Scientist: What is the target?

Colleague: An FHA domain-containing protein from a Candidatus Melainabacteria bacterium, possibly just one domain of it. The site spans several strands and their neighboring loops.

Scientist: The target sequence is: MPNSQVYLVLSETNEMFAITCPATIGSDRKSDVVLEHPYPEPIQVSITEADGKYQAKIEQGSFKAKSKIGIFPITVWTTINGKPLKSDMPLEEGDCLKIGENIYWFTLNAHDPPV

The starting minibinder, with two helices and a tail, is: VRALTRLWGRLSNLRFELESFMEYNEEQIKKNKGNRRLVRILKRQYRIASRMVRIVKRIAKRVLRITMRLRRELRRAGINPNN

This is the structural model for those sequences.
Amino acid sequence: MPNSQVYLVLSETNEMFAITCPATIGSDRKSDVVLEHPYPEPIQVSITEADGKYQAKIEQGSFKAKSKIGIFPITVWTTINGKPLKSDMPLEEGDCLKIGENIYWFTLNAHDPPV
Amino acid sequence: VRALTRLWGRLSNLRFELESFMEYNEEQIKKNKGNRRLVRILKRQYRIASRMVRIVKRIAKRVLRITMRLRRELRRAGINPNN
Repeated sequence: MPNSQVYLVLSETNEMFAITCPATIGSDRKSDVVLEHPYPEPIQVSITEADGKYQAKIEQGSFKAKSKIGIFPITVWTTINGKPLKSDMPLEEGDCLKIGENIYWFTLNAHDPPV
Repeated sequence: VRALTRLWGRLSNLRFELESFMEYNEEQIKKNKGNRRLVRILKRQYRIASRMVRIVKRIAKRVLRITMRLRRELRRAGINPNN
């Protein structure tokens, strides 16, 4: 459905991003939502809708990416509610999508107030 | 909610950093099989980190649930759920 509009709220700023499924979130400047904090490798997450149900998956990159810098390698993760996004996973109202240091709340409510 | 979400993010980062440390210890054990003293130290570090991961995961899960509940309660009350 091209009219399935949903919202990602960036937790640190409360900035609301209106997106229409199918939509992309990622490091690429052409993404519908461009990550504000870098991921150690290129990453693209898609959100799709079917019959009023939403799903997310990684189209490019890994749910587990290693940083090259530091005392020892650090691993940065992509999760929904703390669970690694290893495969296609459902997204529901109020879920937390974390892509590295970018933390978004997923919501269907256009009227969530801004900051 | 923002403070709680920030705390959850830090706990999540800590959990994964500890898991990365565990992986590093496993790699060093393989590289240093002939050094029994070093291997013993690396295994102990791995076990301690593993226990810490379990604790941090539990705390992070609780913080996330509290945050999600608070967001729902604020929305139900007509208040910005992202405060």

Colleague: All the structures and binding outcomes here are computed, and none has been measured.

Scientist: In the first design, binder Phe16 rests on target Trp77 and Thr79, and binder Arg71 on target Trp105. How would you classify Phe16Met + Arg71Tyr?

Colleague: Affinity-reducing, by prediction. Met16 meets target Val76 and Trp77, and Tyr71 meets Gly94 and Trp105. Both still pack, so the contacts leave the drop unexplained.

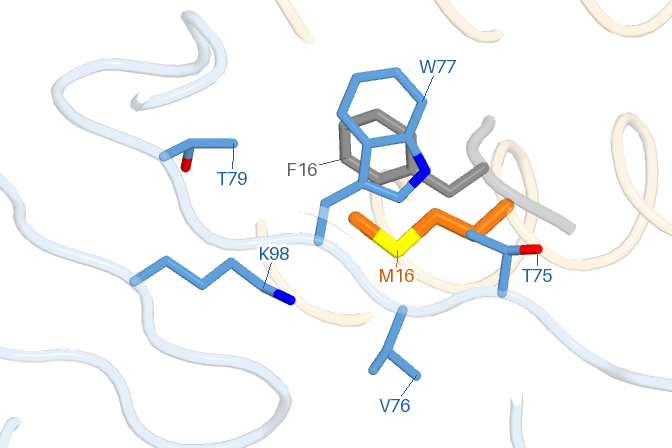
Phe16Met, old side chain gray and new orange, with target Val76, Trp77 and Thr79 in blue. These views use one predicted model apiece and draw its polar contacts as dashes; the text goes by what most predictions agree on, which may be fewer bonds.

Scientist: In the tail, Asn80 hydrogen-bonds to target Pro113's backbone, and Asn82's backbone to target Asn14. Does binding get worse or better with Asn80Leu + Asn82Tyr?

Colleague: Neither, as modelled. The replacements only graze target Asp112 and Asn14, so those bonds seem dispensable.

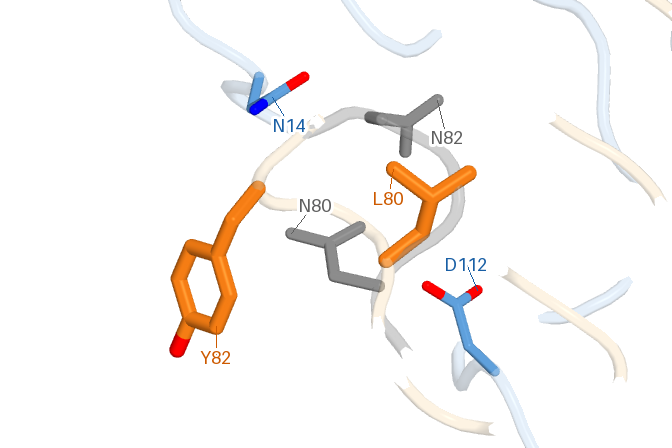
Asn80Leu + Asn82Tyr near target Asn14 and Asp112, with the old binder laid onto the new pose.

Scientist: Glu17 brushes target Ile74, while Ser20 packs there and hydrogen-bonds to Thr75. Arg71 lies on target Trp105, and Pro81 on Asp112. Is Glu17Trp + Ser20Arg + Arg71Ile + Pro81Tyr an upgrade?

Colleague: No, a large predicted downgrade, with no reliable binding arrangement. Bulk at position 20 may crowd the target strand, but any of the four could contribute.

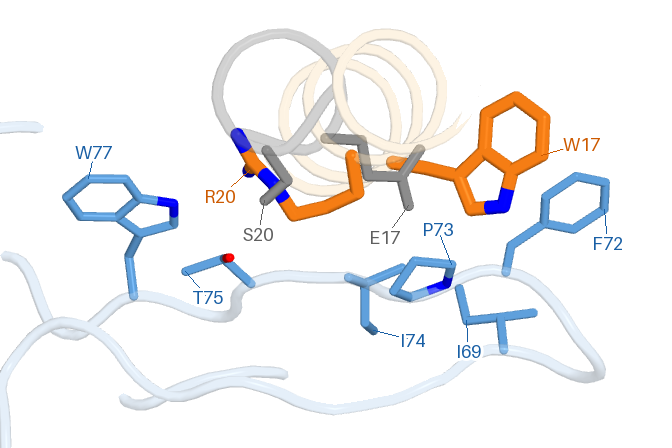
Glu17Trp + Ser20Arg near target Phe72, Ile74 and Thr75.

Scientist: Thr5 touches target Ser11 and Trp105, and Asn82 bonds to target Asn14. Briefly: Thr5Val + Asn82Arg and binding?

Colleague: No predicted effect. Val5, similar in shape to threonine, keeps both contacts and adds target Ile103. Arg82 finds no lasting partner.

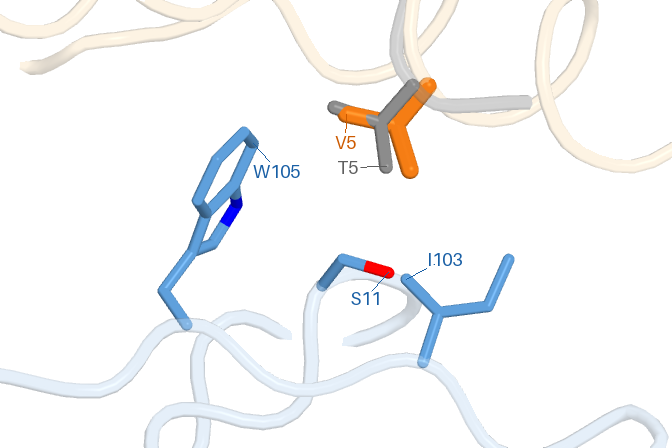
Thr5Val with target Ser11, Ile103 and Trp105.

Scientist: Glu17 and Ser20 sit by target Ile74, Glu23 forms salt bridges with target Lys64 and Lys66, and Met68 covers target Trp105. If the incumbent, our best so far, acquires Glu17Lys + Ser20Trp + Glu23Asp + Met68Trp, which way does binding move?

Colleague: Sharply downward in the prediction, and the placement is uncertain. Position 20 again grows much larger, a plausible but unproven cause.

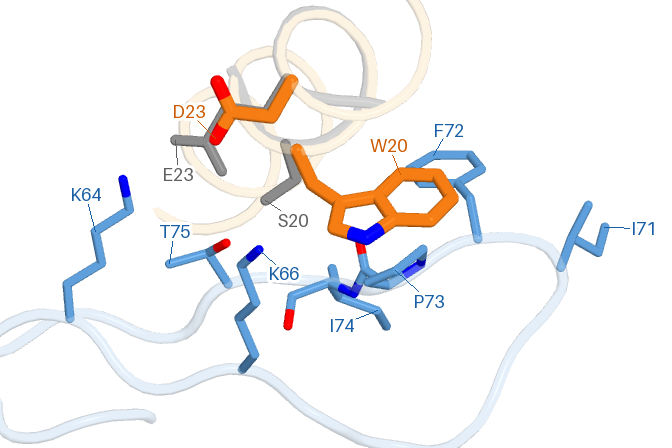
Ser20Trp + Glu23Asp near target Lys64, Lys66, Ile74 and Thr75, with the variant laid onto the earlier pose.

Scientist: Arg15 bonds to target Gly82's backbone, Glu17 skims Ile74, Glu23 pairs with the lysines, and Arg71 lies on Trp105. Is Arg15His + Glu17Ile + Glu23Gly + Arg71Phe likely to strengthen binding?

Colleague: No, it is predicted to weaken it. Ile17 packs against target Ile74 and Phe71 against Gly94 and Trp105, but His15 and Gly23 disengage. Glycine may also loosen the helix.

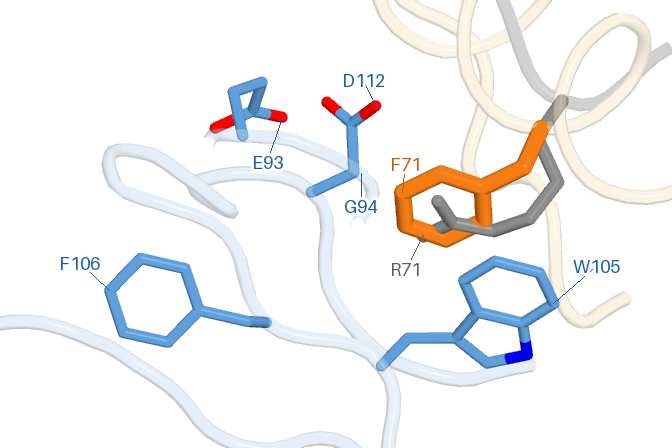
Arg71Phe with target Gly94 and Trp105.

Scientist: Glu27 has no regular partner, and Asn80 bonds to target Pro113. How would you classify Glu27Gln + Asn80Phe?

Colleague: Neutral, by prediction. Gln27 stays free, and Phe80 settles on target His111 and Pro113. This tail position appears tolerant.

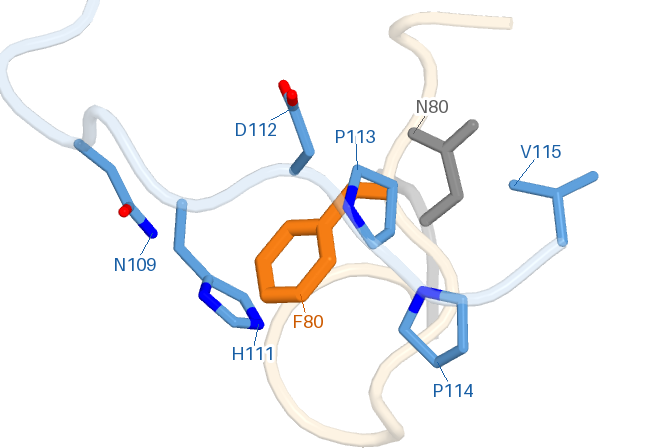
Asn80Phe with target His111 and Pro113.

Scientist: Arg2 bonds to target Glu12's backbone and touches Asn14. Thr67 and Arg71 flank target Trp105, and Asn80 bonds to Pro113. Worse or better with Arg2His + Thr67Leu + Arg71Asn + Asn80Ser?

Colleague: Much worse, as modelled. His2 bonds to the backbone of target Ser11 and Glu12, and Ser80 lets go. Leu67 and Asn71 still touch Trp105, but binder Thr5 no longer does, so the fit around that ring may suffer.

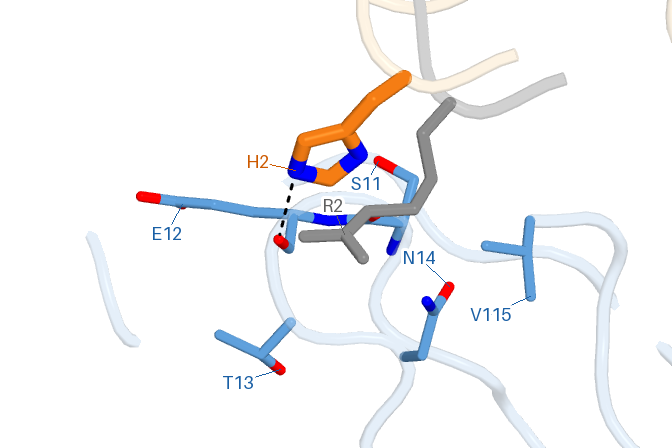
Arg2His with target Ser11, Glu12 and Asn14.

Scientist: Phe16 rests on target Trp77 and Thr79, and Arg75 forms salt bridges with target Glu93 and Asp112. Is Phe16Asn + Arg75Ser an upgrade?

Colleague: Yes, a predicted upgrade, and the new incumbent. Asn16 hydrogen-bonds to target Trp77, while Ser75 gives up both bridges. A small polar residue may suit position 16 better than phenylalanine or methionine, though the mutations aren't separated.

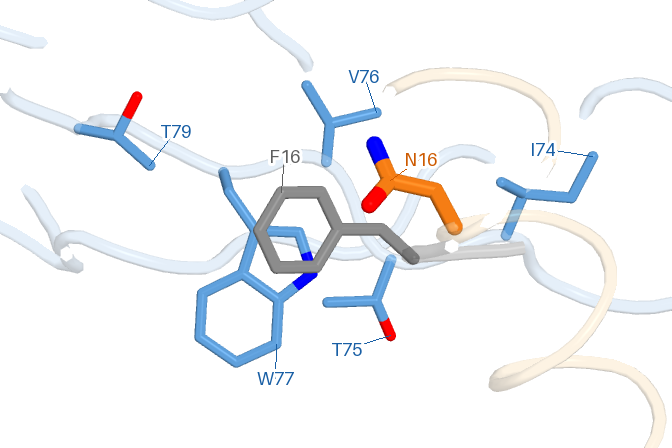
Phe16Asn with target Trp77 and Thr79.

Scientist: Now Ser20 touches target Phe72 and Ile74 and bonds to Thr75's backbone. Met68 contacts target Asn81 and Trp105, Pro81 contacts His111, and Asn83 grazes Asn14. Briefly: Ser20Thr + Met68Phe + Pro81Ala + Asn83Lys and binding?

Colleague: Predicted to impair it. Thr20 loses the backbone bond, Phe68 shifts to target Gly94, and both tail replacements lack partners. Even one extra methyl may be awkward at position 20.

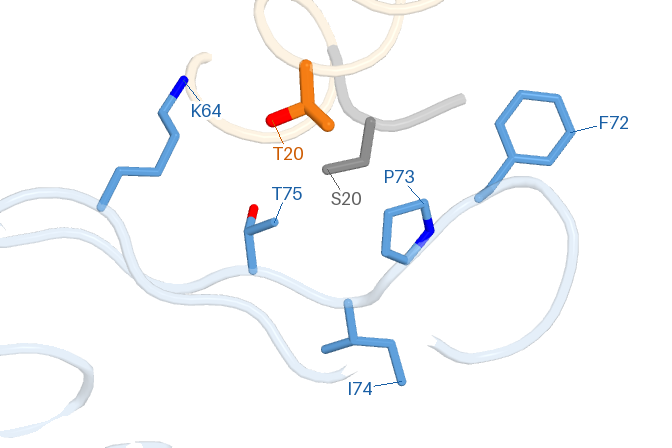
Ser20Thr with target Phe72, Ile74 and Thr75.

Scientist: Glu23 pairs with target Lys66, and Leu64 packs against target Asn81 and Cys96. If the incumbent acquires Glu23Arg + Leu64Tyr, where does binding go?

Colleague: Steeply downward, in the model. Arg23 loses the bridge and may be repelled by the lysine. Tyr64 hydrogen-bonds to target Asn81 but leaves Cys96, perhaps fitting less snugly than leucine.

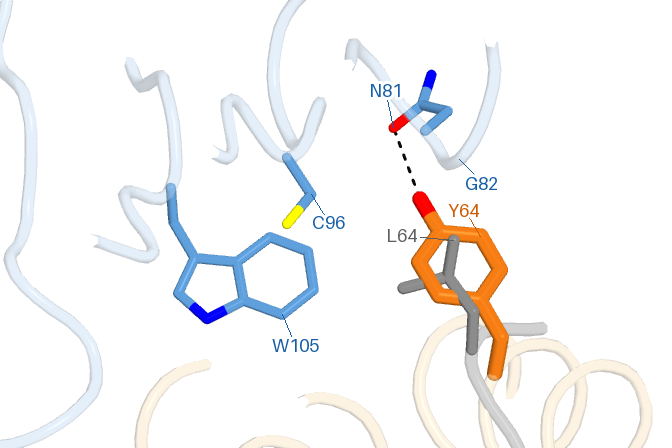
Leu64Tyr with target Asn81, Cys96 and Trp105.

Scientist: Arg2 contacts target Glu12 and Asn14, Asn13 skims Lys98 and Glu101, Ser20 bonds to Thr75, and Ile79 is free. Is Arg2His + Asn13Met + Ser20Leu + Ile79Leu likely to strengthen binding?

Colleague: No, it is expected to weaken it greatly. His2 bonds to target Ser11's backbone, Met13 grazes Glu101, and Leu79 stays free. Leu20 touches only target Ile74, and having no hydroxyl, cannot replace serine's bond.

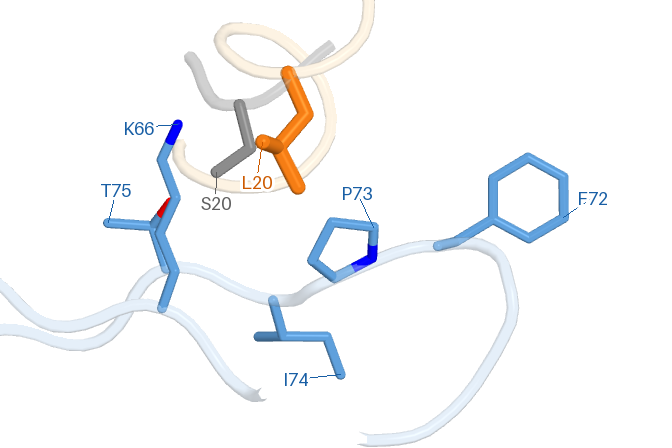
Ser20Leu with target Phe72, Ile74 and Thr75.

Scientist: Ser12 touches target Lys98, while Leu74, Ser75 and Ile79 have no stable contacts. How would you classify Ser12Ile + Leu74Lys + Ser75Lys + Ile79Leu?

Colleague: Affinity-enhancing, by prediction, so this becomes the incumbent. Ile12 packs on target Lys98, plausibly suiting its hydrocarbon stem, and Lys75 restores the bridges to Glu93 and Asp112. Lys74 and Leu79 remain free, and Asn16's bond disappears. No single mutation can take the credit.

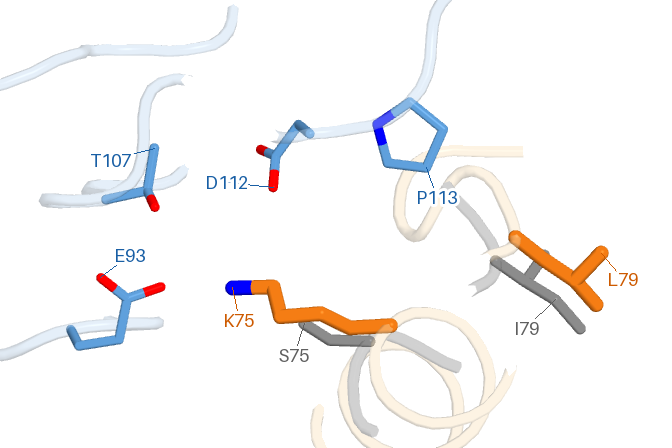
Ser75Lys + Ile79Leu near target Glu93, Asp112 and Pro113.

Scientist: Here Arg2 bonds to target Glu12, and Asn13 to Lys98 and Glu101. Glu17 lies on target Phe72 and Ile74, and Met68 on Trp105. Worse or better with Arg2Met + Asn13Leu + Glu17Ala + Met68Arg?

Colleague: Worse, as modelled. Arg68 gains a salt bridge to target Asp95 and a bond to Gly94's backbone. But Met2 only packs, Leu13 disengages and Ala17 scarcely reaches, and those losses probably outweigh the gains.

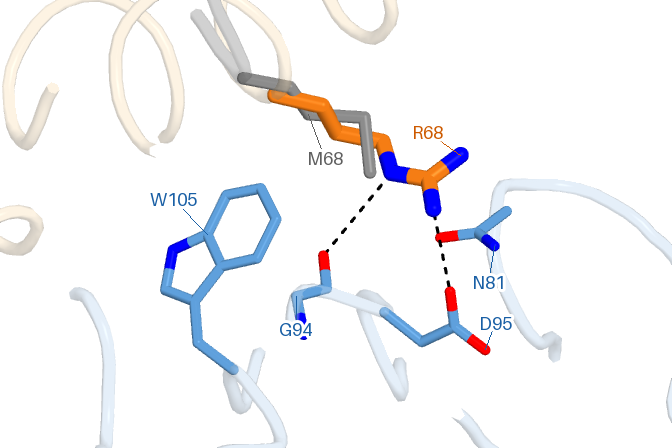
Met68Arg with target Gly94, Asp95 and Trp105.

Scientist: Glu17 has that same packing, and Asn82 brushes target Val9, Asn14 and Trp105. Is Glu17Ala + Asn82Lys an upgrade?

Colleague: No, a large predicted downgrade. Ala17 hardly meets target Phe72 and Ile74, and Lys82 has no partner. Position 82 tolerated earlier changes, so I suspect the shortened side chain at 17, although the previous design also had it and fell less.

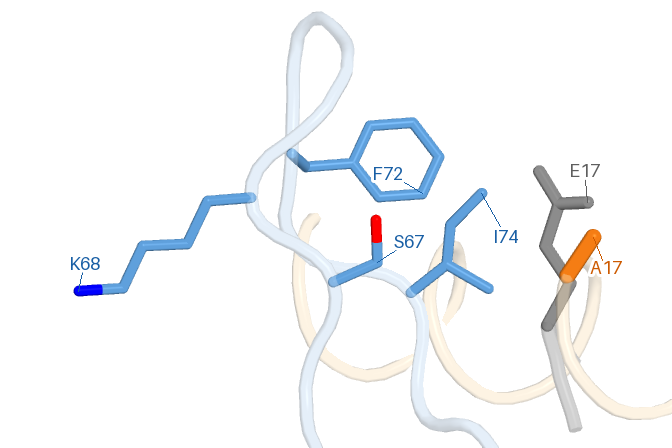
Glu17Ala with target Phe72 and Ile74.

Scientist: Trp8 spans target Asn81, Cys96, Lys98 and Ile103, and Ser20 still bonds to Thr75. Briefly: Trp8Phe + Ser20Trp and binding?

Colleague: Predicted to impair it severely. Phe8 keeps only target Cys96, Trp20 finds no hold, and binder Glu17 and Phe21 lose target Phe72. Likely one ring is too small and the other too large.

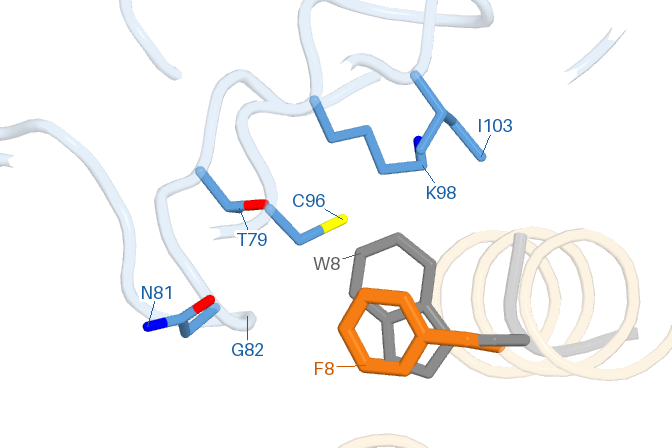
Trp8Phe with target Asn81, Cys96, Lys98 and Ile103.

Scientist: Phe21 packs on target Phe72, and Lys75 bridges Glu93 and Asp112. If the incumbent acquires Phe21Met + Lys75Gln, which way does binding move?

Colleague: It stays flat in the prediction. Met21 keeps the hydrophobic contact, and Gln75 hydrogen-bonds to target Glu93, suggesting that charge is optional there.

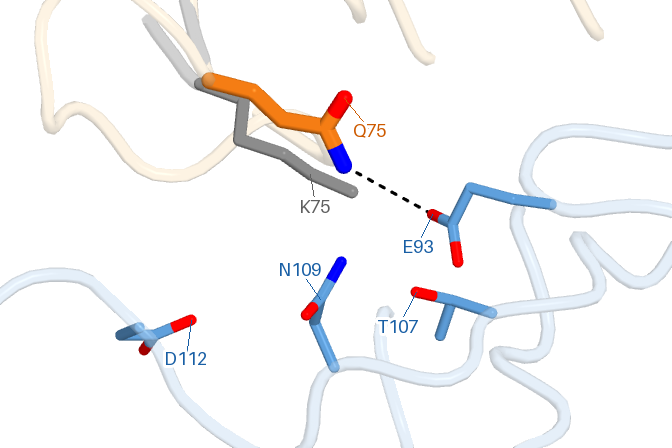
Lys75Gln with target Glu93 and Asp112.

Scientist: Asn13 bonds to target Lys98 and Glu101, and Phe21 touches Phe72. Is Asn13Thr + Phe21Tyr likely to strengthen binding?

Colleague: No, it is predicted to weaken it. Tyr21 keeps its contact, but Thr13 loses both bonds. Asparagine's amide can donate and accept at once, which may explain the difference.

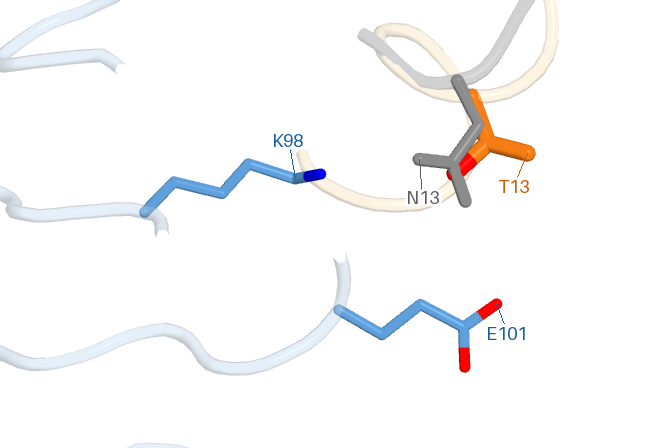
Asn13Thr with target Lys98 and Glu101.

Scientist: Which design is best overall?

Colleague: The one carrying Ser12Ile + Phe16Asn + Leu74Lys + Arg75Lys + Ile79Leu relative to the start. It is predicted to bind far better, with a confidently modelled interface.

Its sequence is: VRALTRLWGRLINLRNELESFMEYNEEQIKKNKGNRRLVRILKRQYRIASRMVRIVKRIAKRVLRITMRLRREKKRAGLNPNN

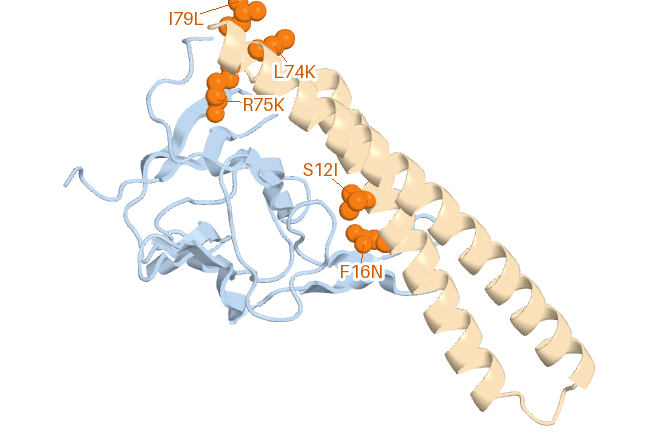
The final complex, target pale blue and binder pale orange, with side chains that differ from the start as orange spheres.

Scientist: So what does this target want from a binder?

Colleague: Mutations always came in groups, so the rules are inferences. On the first helix, the predictions favor a broad Trp8 over target Cys96, Lys98 and Ile103, with Ile12 alongside. They favor Arg2 at target Glu12, the amide of Asn13 between Lys98 and Glu101, and a small polar residue at 16. Target Phe72 and Ile74 suit a long Glu17 and a small Ser20 bonding to Thr75's backbone, with phenylalanine or methionine at 21.

On the second helix, they favor Leu64, Thr67, Met68 and Arg71 around target Trp105, and lysine or glutamine at 75 facing Glu93. Tail positions 80 and 82 look more forgiving. They argue against enlarging Ser20, shrinking Trp8 or Glu17, replacing Asn13, putting a positive charge at 23, or adding aromatic rings at 64, 68 or 71.